# A helical minibinder for a DsrE family protein

An arginine on a target helix, with its long, positively charged side chain, is the landmark of this site on a DsrE family protein from Sporomusaceae. The site also includes a second helix bearing threonine, isoleucine and lysine.

Target sequence: MLKAVLHVDEPIKWQLTLANTENLIADVGLENVTLEIIANAAAVKIFGSTESEVASVIEKMKELSNHNVKIIACRNALRANAINEDTLPSYITVVPAGITRIIKKQSEGYSYVKP

Starting minibinder, 94 residues: LEAQLREQIRKYRNAKSALVDGPETRAELLEILAALQAKERAGTLTGRERRLMAMTRAALRQVPQQERDAQVDLRETTVRVPRLTRLVERARGS

Modelled complex:
Amino acid sequence: MLKAVLHVDEPIKWQLTLANTENLIADVGLENVTLEIIANAAAVKIFGSTESEVASVIEKMKELSNHNVKIIACRNALRANAINEDTLPSYITVVPAGITRIIKKQSEGYSYVKP
Amino acid sequence: LEAQLREQIRKYRNAKSALVDGPETRAELLEILAALQAKERAGTLTGRERRLMAMTRAALRQVPQQERDAQVDLRETTVRVPRLTRLVERARGS
Repeated sequence: MLKAVLHVDEPIKWQLTLANTENLIADVGLENVTLEIIANAAAVKIFGSTESEVASVIEKMKELSNHNVKIIACRNALRANAINEDTLPSYITVVPAGITRIIKKQSEGYSYVKP
Repeated sequence: LEAQLREQIRKYRNAKSALVDGPETRAELLEILAALQAKERAGTLTGRERRLMAMTRAALRQVPQQERDAQVDLRETTVRVPRLTRLVERARGS
């Protein structure tokens, strides 16, 4: 079982992060991976954006969540960027501090990937 | 005026939420640090775990500043929100 946490901290990195996640699943097999994507800092701005380019990224997030990829947003970052967590898609999990979850997952044997 | 009031209400809510989250975050980081320190004392700490311990300590150092910032925001918004509320009501002719 391959366990990885992918850390996205910039909005521009979302497409690469999602592509890397898809490639990892394709290479290893969905039944052989446990994956989390954790967004903090400016990366959470994507959830407050109305731009059309964002829609394709959000759709990919939804597709990945349907394949049991956990997508996590940092509450500290949402607060810092004035994004109401109640408006997030239902498949997004919110945690108090993204960095704490990243640290915890590494302590549980997850590989840390920052695309 | 109304946009200013909405902004201050958001700051108030965010500050209250941060003051709840802070102790929980600190407790979790301290638990992780304690586990890593136990490995260090036992001589079983890996290089990866040493870097994780440093990262954990850095995160812990940031918690007090986040708490102070939230306390400042709470104090300021506690004064500003009622004042802005009255100004908005007066502008509407209430």

All structures here are computed, and each effect on binding comes from a calculated interface score rather than an experiment. Every trial mutates the current lead, the best design so far, and is compared with it. Mutations always refer to the binder.

## Trial 1: Y12K

Binder Tyr12, in helix 1, has no lasting contact with the target. With Y12K, predicted binding is stronger, and this design becomes the current lead. The lysine also stays clear of the target, so contacts do not explain the gain.

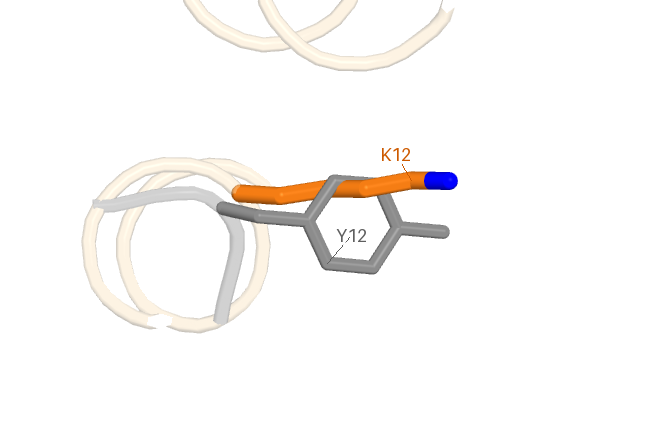
Y12K, with no target residue near enough to draw; close-ups show old side chains in gray, new ones in orange and target residues in blue. Here and below, any dashes link polar atoms that lie close in one sampled model; the text follows the consensus of the predictions, so the two can differ.

## Trial 2: E28D and L52F

Binder Glu28, in helix 1, rests against target Thr100, while Leu52, in helix 2, nestles among target Ile103, Gln106 and Ser107. The variant scores far below the current lead, and the model cannot place it reliably. Aspartate may be too short or phenylalanine too bulky; the pair leaves this unresolved.

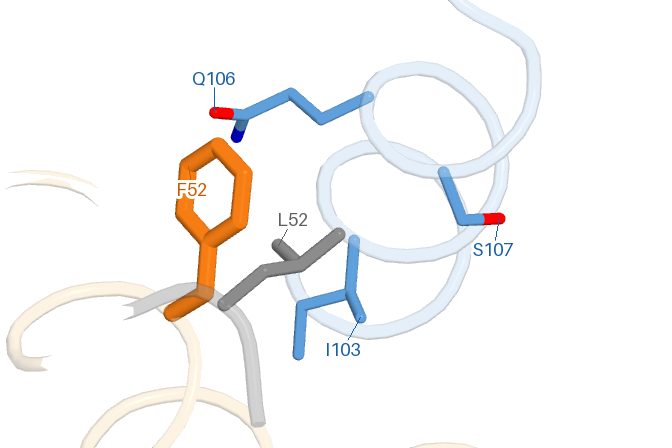
L52F with target Ile103, Gln106 and Ser107.

## Trial 3: A18E and T56M

Binder Ala18, in helix 1, lies against target Arg79, and Thr56, in helix 2, grazes target Ile103. Predicted binding is much weaker, with no dependable binding geometry. Glutamate could in principle pair with arginine, but both replacements are larger and may crowd the interface.

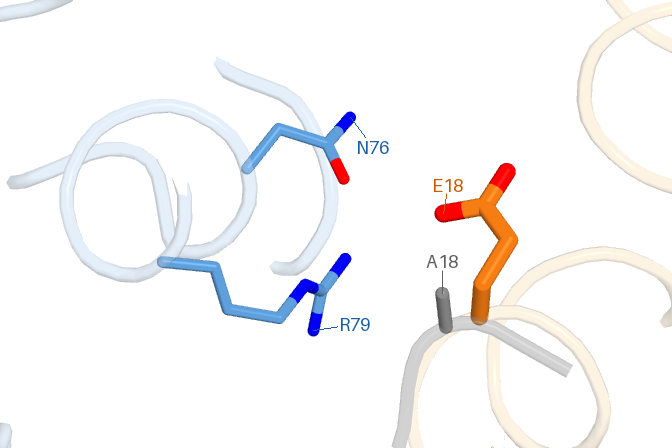
A18E laid onto the earlier design's pose, with target Asn76 and Arg79.

## Trial 4: S17N and T56H

Binder Ser17, in helix 1, hydrogen-bonds to target Arg79; Thr56 sits at the edge of target Ile103. This pair is far inferior by the score, and its placement is uncertain. Asparagine may not reproduce the short hydroxyl's bond, or the histidine ring may lack room.

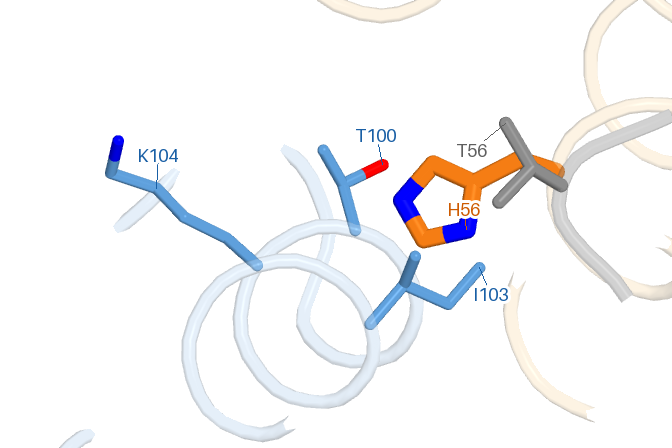
T56H laid onto the earlier design's pose, with target Thr100, Ile103 and Lys104.

## Trial 5: A18W and D21A

Binder Ala18 adjoins target Arg79. One turn along, Asp21 forms salt bridges to target Arg75 and Arg79 and touches Pro96. Predicted binding is greatly reduced, and no credible complex emerges. Alanine cannot make salt bridges, and tryptophan puts a large ring where a methyl group sat, so either could be responsible.

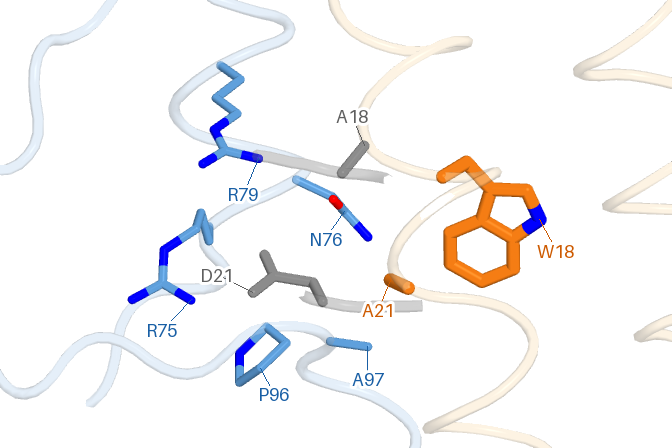
D21A and A18W with target Arg75, Asn76, Arg79, Pro96 and Ala97.

## Trial 6: E24Q

Binder Glu24, in helix 1, brushes Pro96 in a target loop. E24Q scores below the current lead. Glutamine keeps no steady contact, and since it is similar in size but neutral, the lost negative charge may matter on this arginine-bearing surface.

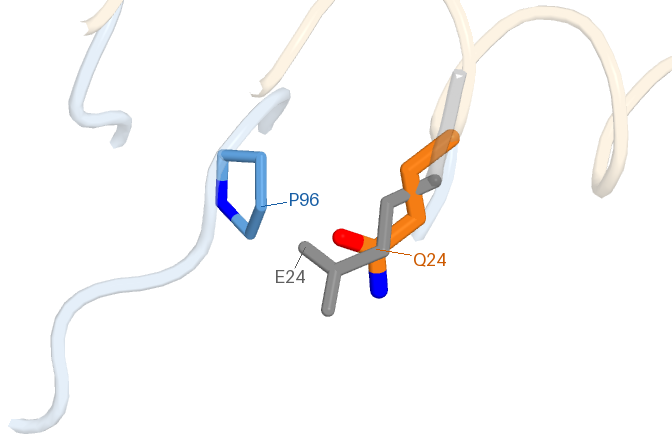
E24Q with target Pro96.

## Trial 7: L29I and A59Y

Binder Leu29, in helix 1, leans on target Thr100, and Ala59, in helix 2, just reaches target Ile103. Together the mutations make predicted binding far weaker and leave the binder's position in doubt. Isoleucine branches closer to the backbone and tyrosine is much larger than alanine; either might upset the fit.

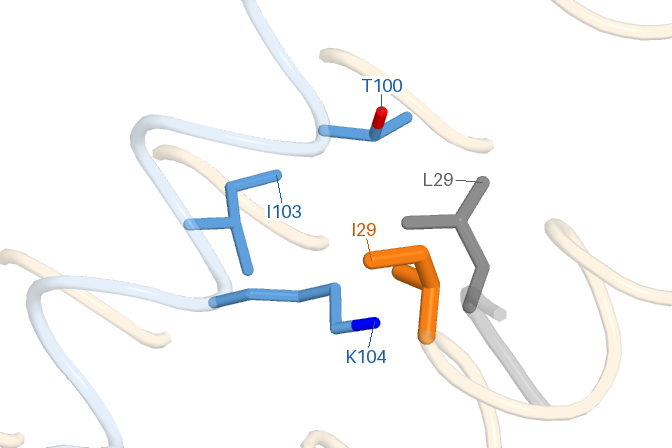
L29I with target Thr100, Ile103 and Lys104.

## Trial 8: N14D and T25S

In helix 1, binder Asn14 lies along target Arg79, while Thr25 lightly touches target Pro96, Ala97 and Thr100. The variant is superior by the score, and both mutations join Y12K in the current lead. The contacts are essentially the same. Aspartate may add attraction to the arginine, though no salt bridge appears, and the smaller serine may fit more easily. Neither can take sole credit.

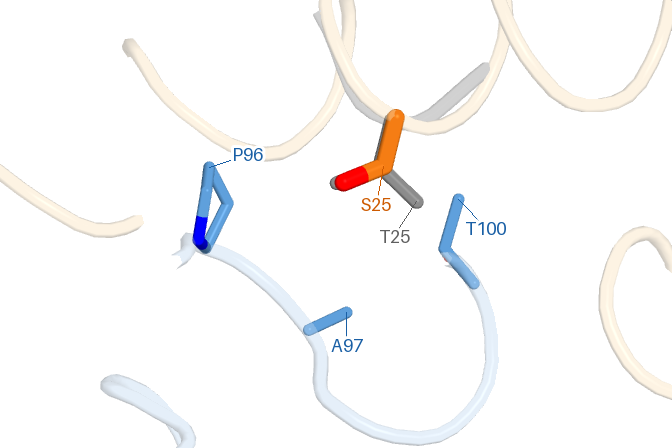
T25S with target Pro96, Ala97 and Thr100.

## Trial 9: L52V and Q66N

Binder Leu52 spans target Ile103, Gln106 and Ser107; Gln66, also in helix 2, skims target Asn76. Shortening both leaves predicted binding much reduced. Valine retains only Gln106, and asparagine has no stable partner, suggesting that reach matters at one or both positions.

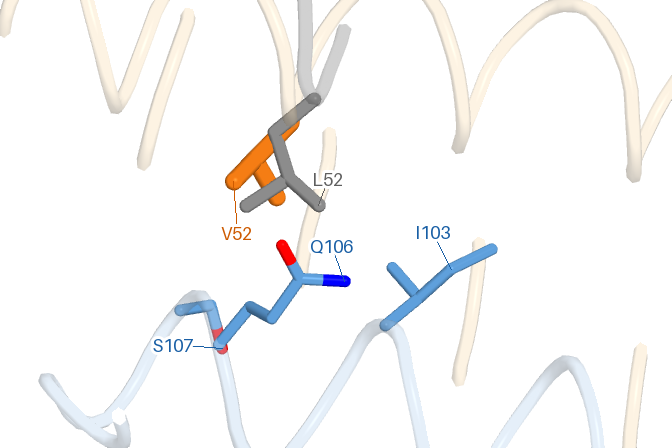
L52V with target Ile103, Gln106 and Ser107.

## Trial 10: D14F and E24L

Binder Asp14 sits against target Arg79, and Glu24 is in faint contact with target Pro96. The design falls far below the current lead in score, without a trustworthy arrangement of the chains. Two acids become hydrophobic, plausibly a poor match for a positively charged site.

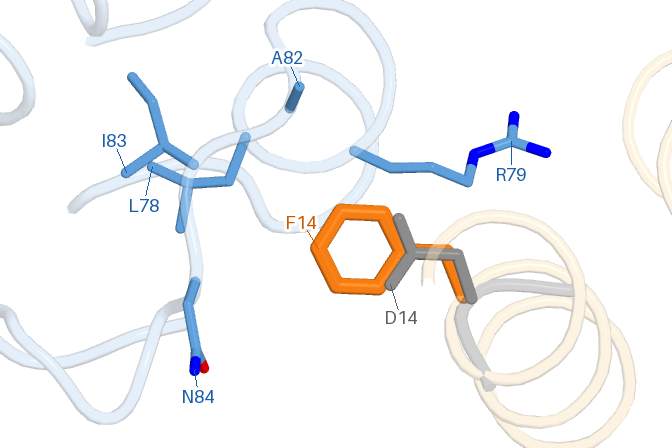
D14F with target Leu78, Arg79, Ala82, Ile83 and Asn84.

## Trial 11: D14A

Binder Asp14, beside target Arg79, now changes alone. With alanine, predicted binding is weaker. The residue still touches Arg79, so the carboxylate probably offers something beyond simple contact, most likely electrostatic attraction.

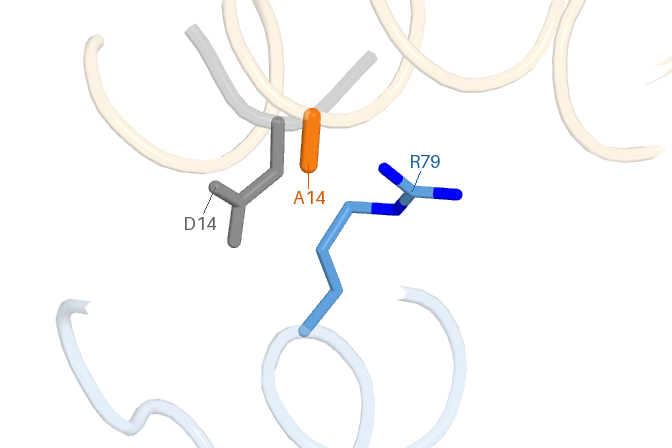
D14A with target Arg79.

## Trial 12: E24M and L52M

Binder Glu24 borders target Pro96, and Leu52 covers target Ile103, Gln106 and Ser107. The double methionine variant is markedly inferior by the score.

Met24 has no steady contact, and Met52 keeps Gln106 and Ser107 but loses Ile103. Elsewhere, binder Arg10 moves from target Ala82 to Asn84, binder Ser25 hydrogen-bonds to target Thr100, and binder Met55 meets target Tyr112. Meanwhile, target Arg79 loses its hydrogen bond with binder Ser17 and its salt bridge with Asp21. The binder seems to shift, gaining contacts that do not make up for those lost.

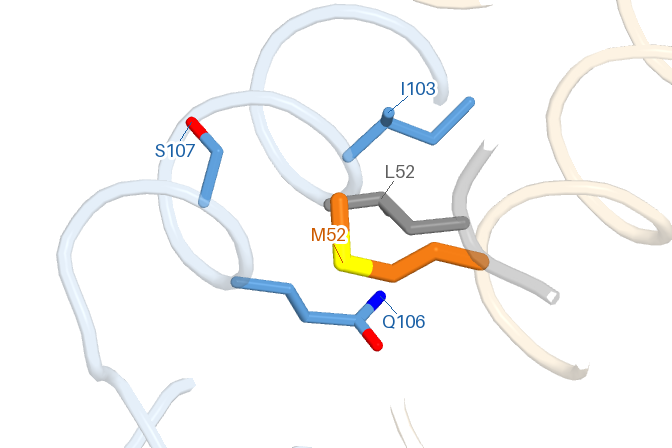
L52M with target Ile103, Gln106 and Ser107.

## Trial 13: S25A and L29H

Binder Ser25 lightly contacts target Pro96, Ala97 and Thr100, while Leu29 now presses on both Thr100 and Ile103. Predicted binding is sharply reduced, and the model finds no convincing placement. Polar histidine may suit the isoleucine surface poorly, although the missing serine hydroxyl could also contribute.

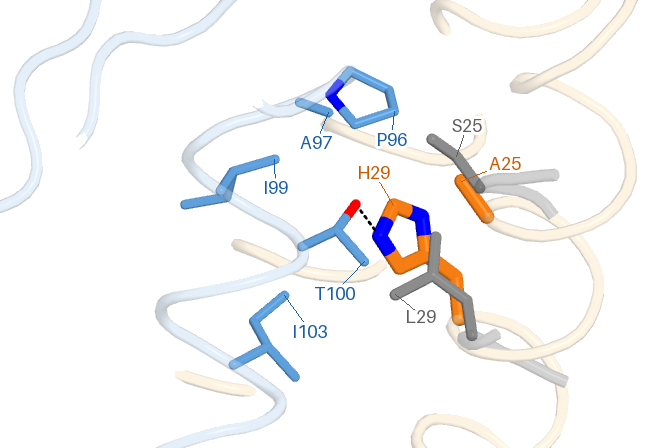
L29H and S25A with target Pro96, Ala97, Ile99, Thr100 and Ile103.

## Trial 14: E28G and I32Y

Binder Glu28 touches target Thr100 and, in the current lead, forms a salt bridge with Lys104. Ile32, a turn further along helix 1, contacts target Ile103 and Lys104. The result scores far below the current lead and has no reliable pose. Glycine removes the charge and may loosen the helix, while tyrosine may overfill the isoleucine's space.

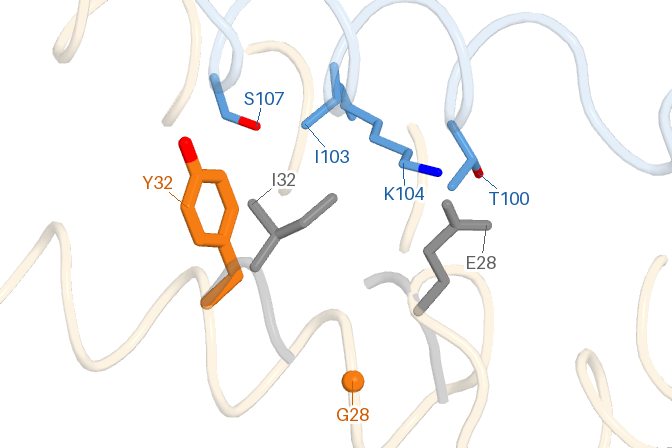
I32Y and E28G with target Thr100, Ile103, Lys104 and Ser107.

## Trial 15: P23A and P64A

Binder Pro23, in helix 1, and Pro64, in helix 2, make no persistent target contacts. Predicted binding is improved, and both mutations enter the current lead. Neither alanine engages the target, but binder Ser25 settles against target Thr100 and binder Arg10 leaves target Ala82. Proline lacks the backbone NH used in helical hydrogen bonding, so more regular helices may position the interface better.

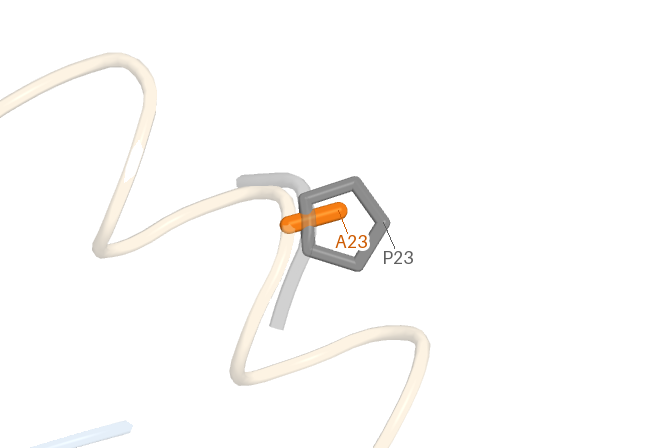
P23A, with no target residue near enough to draw.

## Trial 16: S25G and L52N

Binder Ser25 rests on target Thr100, and Leu52 on target Ile103, Gln106 and Ser107. Here predicted binding is far weaker. Gly25 has no steady contact, and binder Leu29 loses target Ile103. Asn52 touches Gln106 and hydrogen-bonds to Ser107 and the backbone of Ile103, but these bonds apparently cannot offset the lost packing and glycine's flexibility.

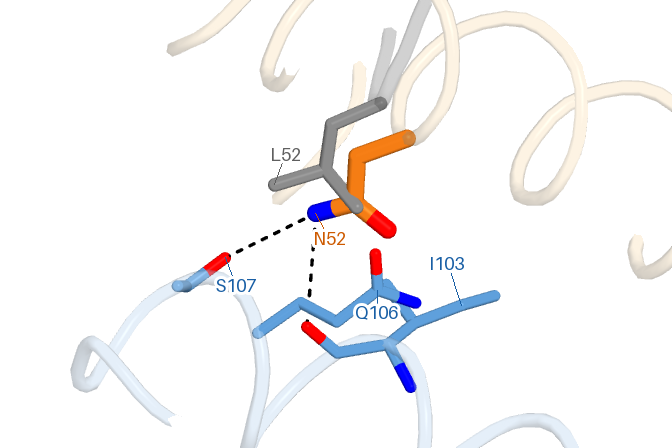
L52N with target Ile103, Gln106 and Ser107.

## The resulting design

The best design comes from trial 15 and carries Y12K, N14D, P23A, T25S and P64A. It scores far above the start, with a confidently predicted interface.

Final sequence: LEAQLREQIRKKRDAKSALVDGAESRAELLEILAALQAKERAGTLTGRERRLMAMTRAALRQVAQQERDAQVDLRETTVRVPRLTRLVERARGS

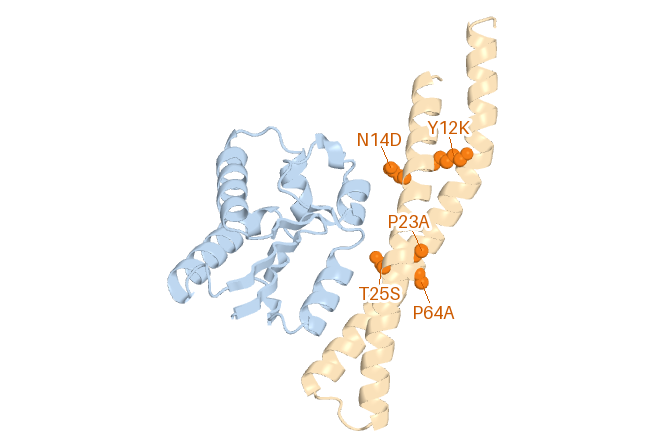
The final complex, with the target in pale blue, the binder in pale orange and side chains that differ from the start as orange spheres.

## What this target wants

The predictions favor acidic and small polar groups facing the target's arginines. Binder Asp21 bridges Arg75 and Arg79, Ser17 hydrogen-bonds to Arg79, and Asp14 lies beside it. Single mutations support aspartate over alanine at position 14 and glutamate over glutamine at 24.

Around target Ile103, the favored design uses medium-sized hydrophobic side chains: Leu29, Ile32, Leu52 and Met55. Small Ser25 and Ala59 fit against target Thr100 and Ile99, respectively. Polar links complete the interface, joining binder Glu28 to target Lys104, Gln66 to Asn76, and Arg48 to the backbone of Tyr110.

The predictions disfavor removing interface acids, enlarging positions 18, 56 or 59, and replacing Leu52, although much of this evidence comes from paired mutations and cannot convict one residue. Away from the interface, they favor lysine at 12 and, tested together, alanines in place of the helical prolines at 23 and 64.